# Tuning a helical minibinder against a DUF7344 protein

A leucine sits on a helix of the target, with the binder's aromatic side chains gathered around it. That target is a DUF7344 domain-containing protein from Halogeometricum, and the binder is an 87-residue minibinder. Every structure and binding outcome here is computed rather than measured.

Target sequence: MSRESEVQWDTILGTLAHEQRRRVYRRVVETDGPTSLDELARYLASGRDADAAELARTRTRLHHVHLPKLADADLVSWDGGDRISQGSFSDHISPDVASPPSTVRAGSLGGADD

Starting binder: SIKKLAKDFLKKFIKAFKNDKFSFVKFFAMLKELVNKNGFKKEDINQFIELLQKEINKVTEDSDSEEEEELKEHFLYFLYIFLLLLQ

Here is the predicted structure of the unmutated complex.
């Protein structure tokens, strides 16, 4: 593995080490066509009793933290505007990388039986 | 002991994370060398991974810190990716 590939993969894995960034990434990849900052914020807040203040804080974190990190890793395509779509590197990433189970178990990955 | 190795590995991770000297490449290399140096078989690796998960949960159990929650998320995610690559 080249040093440039190691740096790119370190960036990708560091970016996806955050659960909310994984949720955003998966949502963008499964959406045909672009999505919006407001839609992603509502998605992250879905299943919660989020008031307007929590939604606004979620939107702010997406705009200033999560989307910049995802875009820097080429996992999403975003210029700071209202359109977010798949990044150029998304086709090179197995879905398993973005979808860890809630509990990490060597047995489930190592093929051990009950 | 295998439990001491798990605690020592976690301490090294925490130090690297807090000093912003952390990367998955380093995580993988450190964990792989520990496995090789100690002659871990598949069952030993399974036990070690379970101990690492228990230790990180214990260390972060009472924390409200965003930094410690982010540390825990990184550790568990990197542990998962390590296991995924061993397949």

The leucine is the target's Leu13. Initially, binder helix 2 meets it and the nearby Glu6 and Asp10, while helix 3 touches the target's Val104 and Ala106. Binder helix 4 reaches both regions. Each trial modifies the working design, meaning the best so far.

## Trial 1: F27M and E73Q

This variant should bind more tightly than the starting design. On binder helix 4, Glu73 only grazes the target's Ala17, His18 and Glu19, whereas Gln73 hydrogen-bonds to the Glu19 backbone. A neutral amide plausibly suits this acidic neighbor better.

Position 27 makes no lasting contact either way, but the binder's Phe24 and Phe28 gain packing as Phe78 leaves the target's Leu13. Neither substitution can take sole credit, and both carry forward.

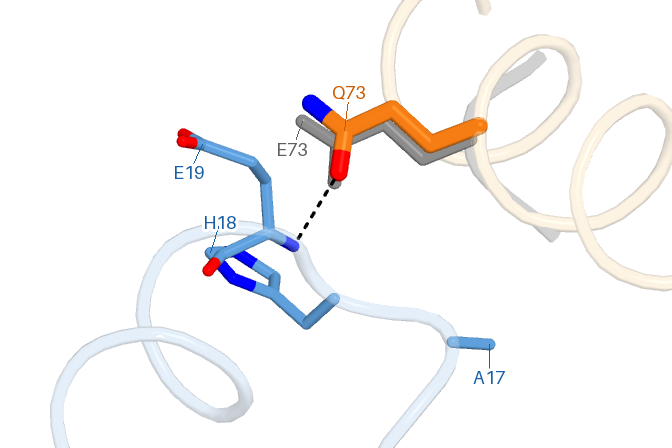
E73Q near the target's Ala17, His18 and Glu19, with the old side chain gray, the new one orange and target residues blue. These views use one predicted model apiece and draw its polar contacts as dashes; only those that persist from model to model count as bonds in the text.

## Trial 2: Y77K and L83R

This variant is predicted to be a far weaker binder than the working design. The binder's Tyr77 normally packs against the target's Leu13, Leu16, Ala17 and Arg22 and hydrogen-bonds to the Val97 backbone. The binder's Leu83 rests on the target's Ala106 and Leu109. Positive charges probably suit these largely nonpolar patches poorly, though the variant has no reliable pose to inspect. It is dropped.

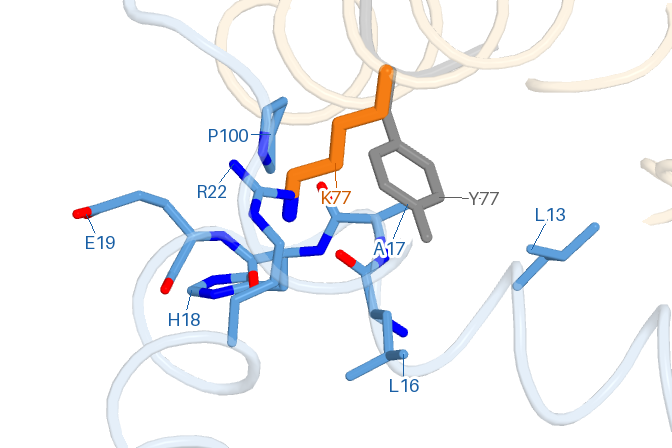
Y77K overlaid on the earlier pose, near the target's Leu13, Leu16, Ala17 and Arg22.

## Trial 3: V25W, Q53S and L76D

No real effect on affinity is expected. On binder helix 2, Val25 touches the target's Glu6 and Asp10; Trp25 covers Met1, Glu6 and Trp9 but loses the backbone hydrogen bond to Asp10. Binder Ser53 gives up glutamine's packing and hydrogen bond with the target's Val104, which position 76 also stops brushing. Gains and losses may cancel, and the working design stays.

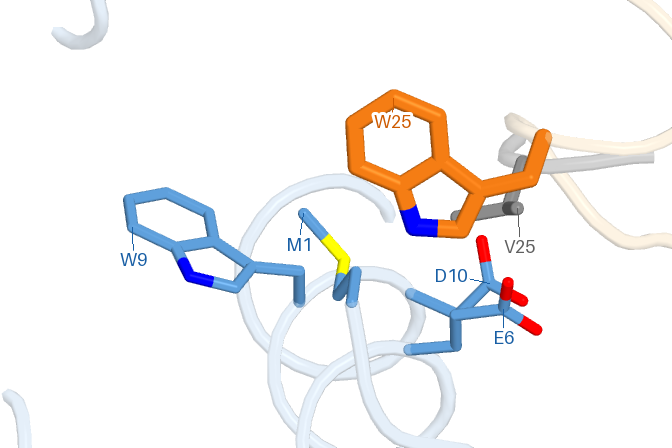
V25W with the target's Met1, Glu6, Trp9 and Asp10.

## Trial 4: V25N and Y80F

These substitutions decrease predicted affinity. The binder's Asn25 keeps contact with the target's Asp10 and trades packing on Glu6 for a hydrogen bond to its backbone. On helix 4, Phe80 retains most of tyrosine's packing around the target's Pro100 and Pro101, but loses Leu109 and the hydrogen bond to the Asp96 backbone. The missing hydroxyl is a plausible cause, although it is not isolated. Neither change is kept.

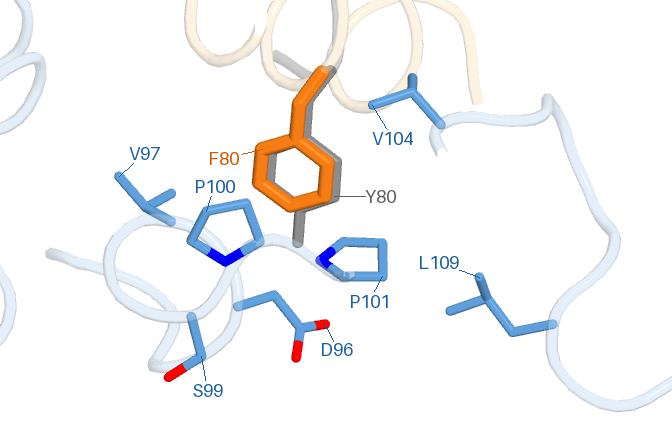
Y80F beside the target's Asp96, Pro100, Pro101 and Val104.

## Trial 5: F28L, Y77W and Y80F

This variant should bind much less tightly. Binder Leu28 hardly reaches the target's Leu13, where phenylalanine packed. Binder Trp77 touches more of the target, but its hydrogen bond moves from the Val97 backbone to that of Leu13. Binder Phe80 loses the target's Asp96 and Val104. The larger ring at 77 may disturb its neighbors' fit, and the set is discarded.

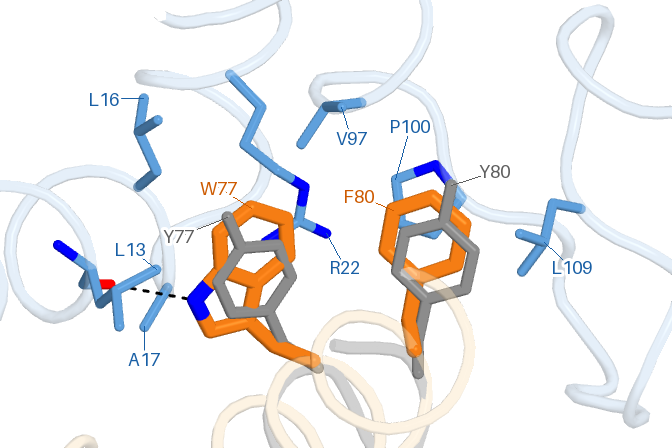
Y77W and Y80F among the target's Leu13, Arg22, Val97 and Pro100.

## Trial 6: A29P

The A29P variant is a stronger binder in the prediction. Neither residue at this helix 2 position holds a contact with the target, and the binder's Ile81 loses its packing on the target's Leu13. The contacts do not explain the gain, though proline might subtly reshape the helix. Pro29 joins the working design.

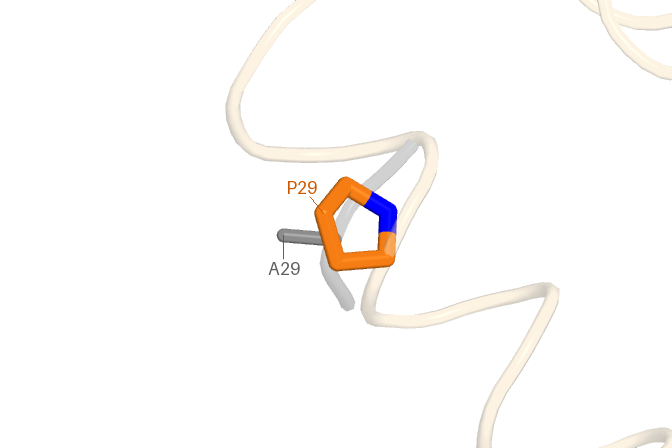
A29P, with no target residue close enough to draw.

## Trial 7: F24H and L84F

The expected effect on affinity is strongly detrimental. The binder's Phe24 lies across the target's Leu13, Gly14 and Ala17. The smaller, more polar His24 keeps Leu13 and the backbone hydrogen bond to Asp10, but misses Gly14 and Ala17. Binder Phe84 retains the target's Asp96 but loses leucine's contact with Leu109, and the binder's Tyr80 lets go of the target's Ser99. Poorer fit at either end could be responsible, and both substitutions are dropped.

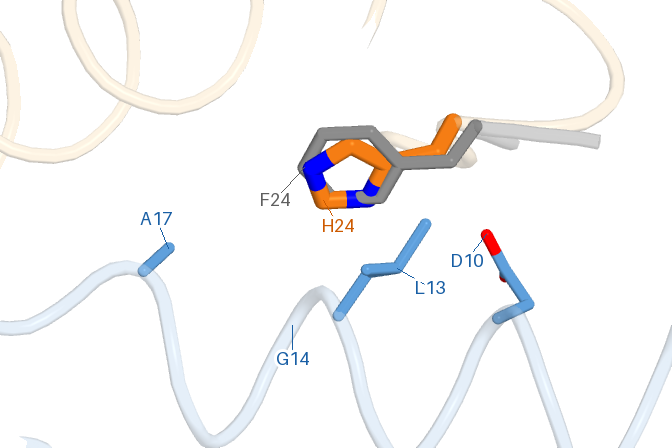
F24H against the target's Asp10, Leu13, Gly14 and Ala17.

## Trial 8: I81R and L83N

These helix 4 changes sharply lower computed affinity. Arg81 exchanges isoleucine's packing on the target's Val97 for a salt bridge and backbone hydrogen bond with Asp96. Asn83 loses the target's Ala106 and only skims Leu109. The binder's Tyr80 also loses its hydrogen bonds to the target's Asp96 and Ser99. The new polar contacts apparently cannot pay for these losses, so the working design stands.

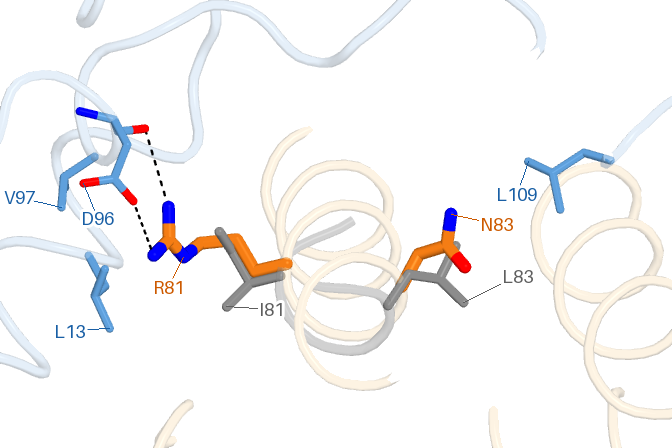
L83N and I81R near the target's Asp96, Val97 and Leu109, with the old binder overlaid on the new pose.

## Trial 9: N46M, L79S and Y80V

This variant should bind less tightly. On binder helix 3, Met46 packs on the target's Val104 and Leu109 instead of Ala106, while Ser79 on helix 4 loses a faint touch on Val104. Binder Val80 reaches only the target's Pro101, surrendering tyrosine's hydrogen bonds and broad coverage. That seems the likeliest cost, and nothing carries forward.

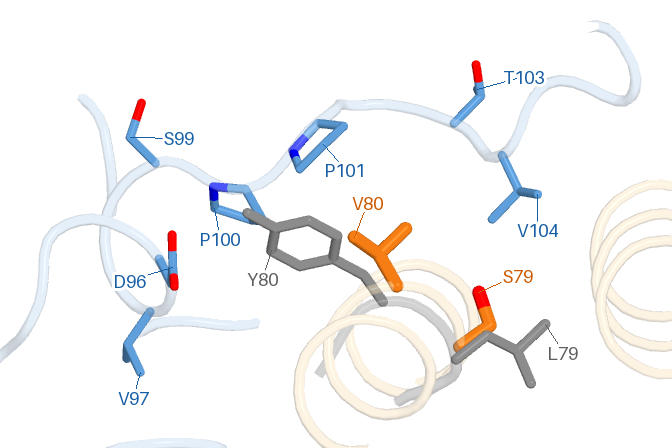
Y80V and L79S near the target's Asp96, Pro100, Pro101 and Val104.

## Trial 10: V25A, F28I and Y80F

This variant is modelled as a much weaker binder. Binder Ala25 keeps its backbone hydrogen bond to the target's Asp10 but stops packing on it, and binder Ile28 loses the target's Leu13. Binder Phe80 still packs broadly, yet cannot hydrogen-bond to the target's Asp96 and Ser99 backbone. These losses probably add up, and the variant is set aside.

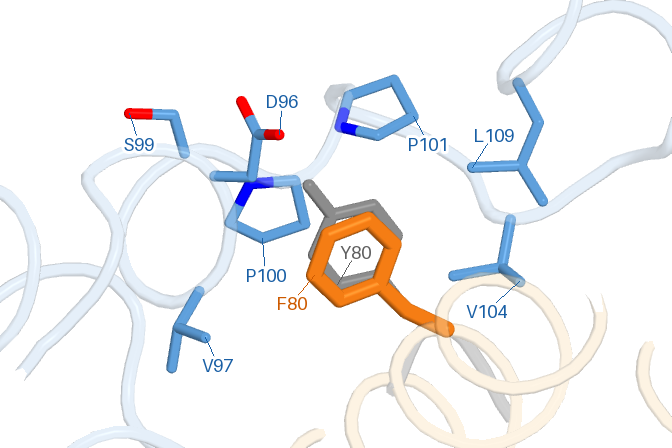
Y80F with the target's Asp96, Ser99, Pro100 and Pro101.

## Trial 11: M30K, E69D and E70R

The predicted effect on affinity is beneficial. None of these positions, on binder helices 2 and 4, makes a stable target contact before or after. The binder becomes more positive, which might suit the target's acidic residues, but the contacts offer no explanation. All three enter the working design.

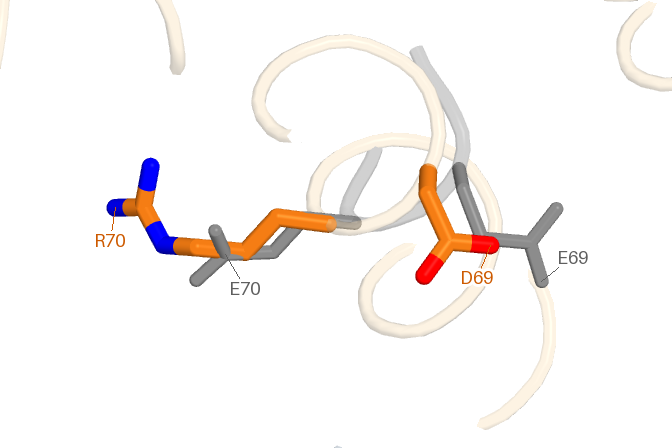
E70R and E69D, with no target residue near enough to show.

## Trial 12: I49N and L79R

This pair reduces predicted affinity. Position 49, on binder helix 3, stays clear of the target, and Arg79 loses leucine's light touch on the target's Val104. Elsewhere, binder Phe28 leaves the target's Leu13 and binder Tyr80 leaves Pro100. The original hydrophobic residues may support the binder's shape, and both are retained.

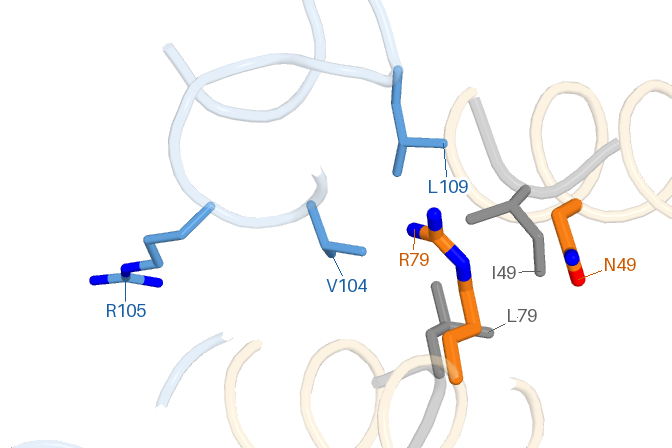
L79R and I49N near the target's Val104, Arg105 and Leu109.

## Trial 13: Y77L

The Y77L variant should bind far less tightly. Leucine keeps the target's Leu13, Leu16 and Ala17, but loses Arg22 and the hydrogen bond to Val97. The binder's Phe24 also moves from the target's Leu13 and Gly14 to Trp9, and binder Ser23 loses its hydrogen bond to the target's Asp10. The substitution seems to unsettle the wider interface, and it is dropped.

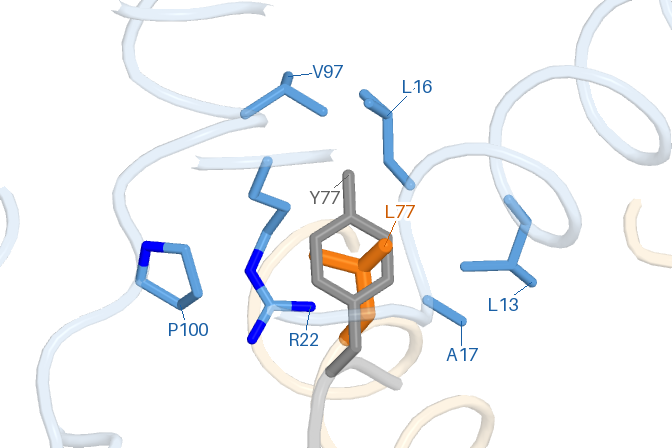
Y77L among the target's Leu13, Leu16, Ala17, Arg22 and Val97.

## Trial 14: Y77A

The Y77A variant is predicted to bind about as well as the working design. Alanine touches only the target's Leu16 and Ala17, and the pose shifts. Binder Ser23 and Phe24 lose the same contacts as with leucine, while binder Asn46 gains a hydrogen bond to the target's Thr103.

Since alanine also lacks tyrosine's ring and hydroxyl, their loss alone cannot explain the leucine result. Perhaps the small side chain allows a compensating fit. With no gain, Tyr77 stays.

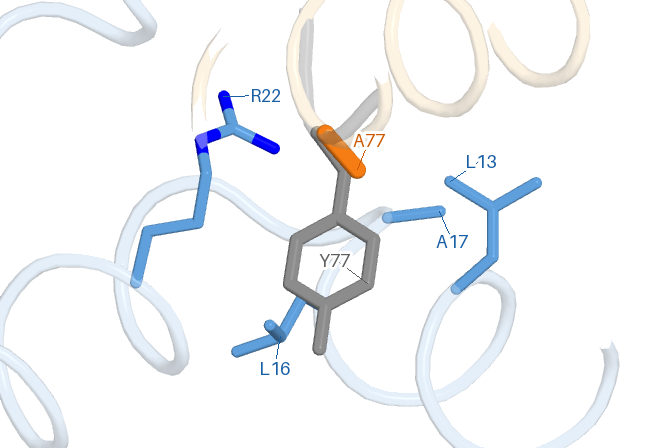
Y77A near the target's Leu13, Leu16, Ala17 and Arg22, with the old binder overlaid on the new pose.

## Trial 15: F28I, Y77W and L84A

The computed effect on affinity is severely detrimental. The substitutions shrink the binder side chains resting on the target's Leu13 (position 28) and on Asp96 and Leu109 (position 84), while enlarging the ring at 77. No trustworthy pose emerges, so the cause is uncertain. None is kept.

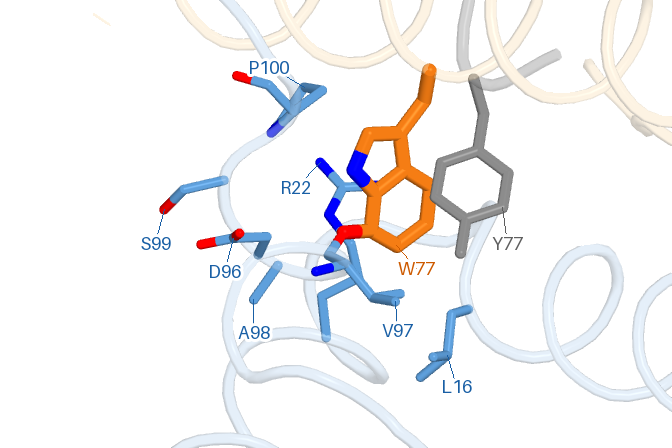
Y77W near the target's Leu16, Arg22, Val97 and Pro100.

## Trial 16: Q73D and L84A

These changes greatly decrease expected affinity. The binder's Gln73 packs on the target's His18 and hydrogen-bonds to the Glu19 backbone; the shorter, negative Asp73 merely grazes Ala17. Binder Ala84 loses the target's Asp96 and scarcely reaches Leu109. Either loss could matter, and both substitutions are discarded.

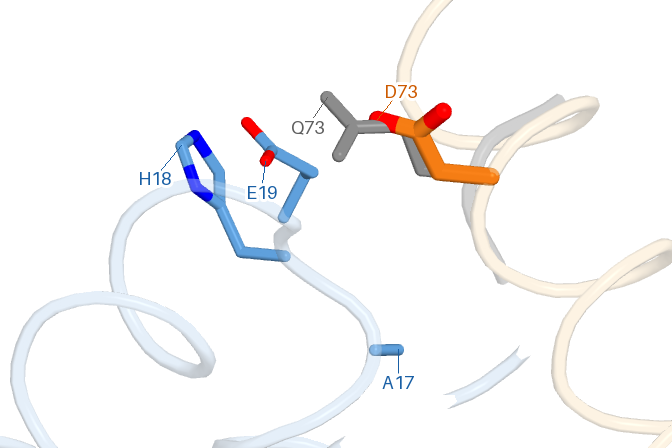
Q73D beside the target's Ala17, His18 and Glu19.

## What this target wants

The best design comes from trial 11 and carries F27M, A29P, M30K, E69D, E70R and E73Q. It has a confidently modelled interface and is predicted to bind far more tightly than the start.

Final binder: SIKKLAKDFLKKFIKAFKNDKFSFVKMFPKLKELVNKNGFKKEDINQFIELLQKEINKVTEDSDSEEEDRLKQHFLYFLYIFLLLLQ

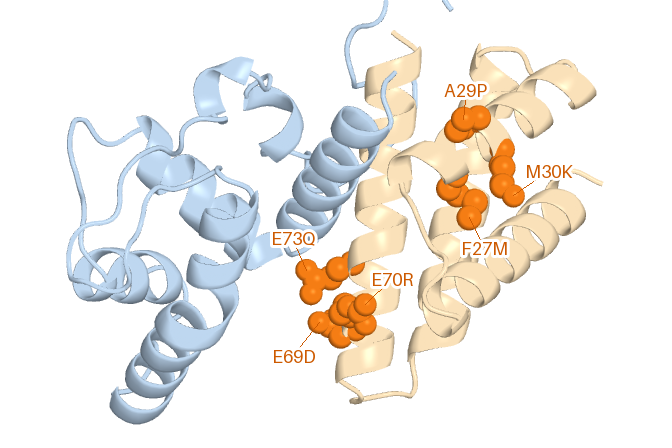
The final complex, with the target pale blue, the binder pale orange and side chains that differ from the start as orange spheres.

The predictions favor phenylalanines at binder positions 24 and 28 over the target's Leu13, and a neutral glutamine at 73 reaching the Glu19 backbone. Along helix 4, they favor Tyr80, which combines broad packing with hydrogen bonds to the target's Asp96 and Ser99. They also favor aliphatic residues at binder positions 81, 83 and 84 against the target's Val97 and Leu109. Most of these preferences are inferred from combined substitutions.

At binder position 77, tyrosine bridges the target's Leu13 region and Val97. Alanine is tolerated in a shifted pose, while leucine is strongly disfavored. Away from the interface, the predictions favor Pro29 and the combination of Lys30, Asp69 and Arg70.

They argue against replacing nonpolar packing with charged or polar groups, even when a salt bridge results, and against trimming several packing side chains at once.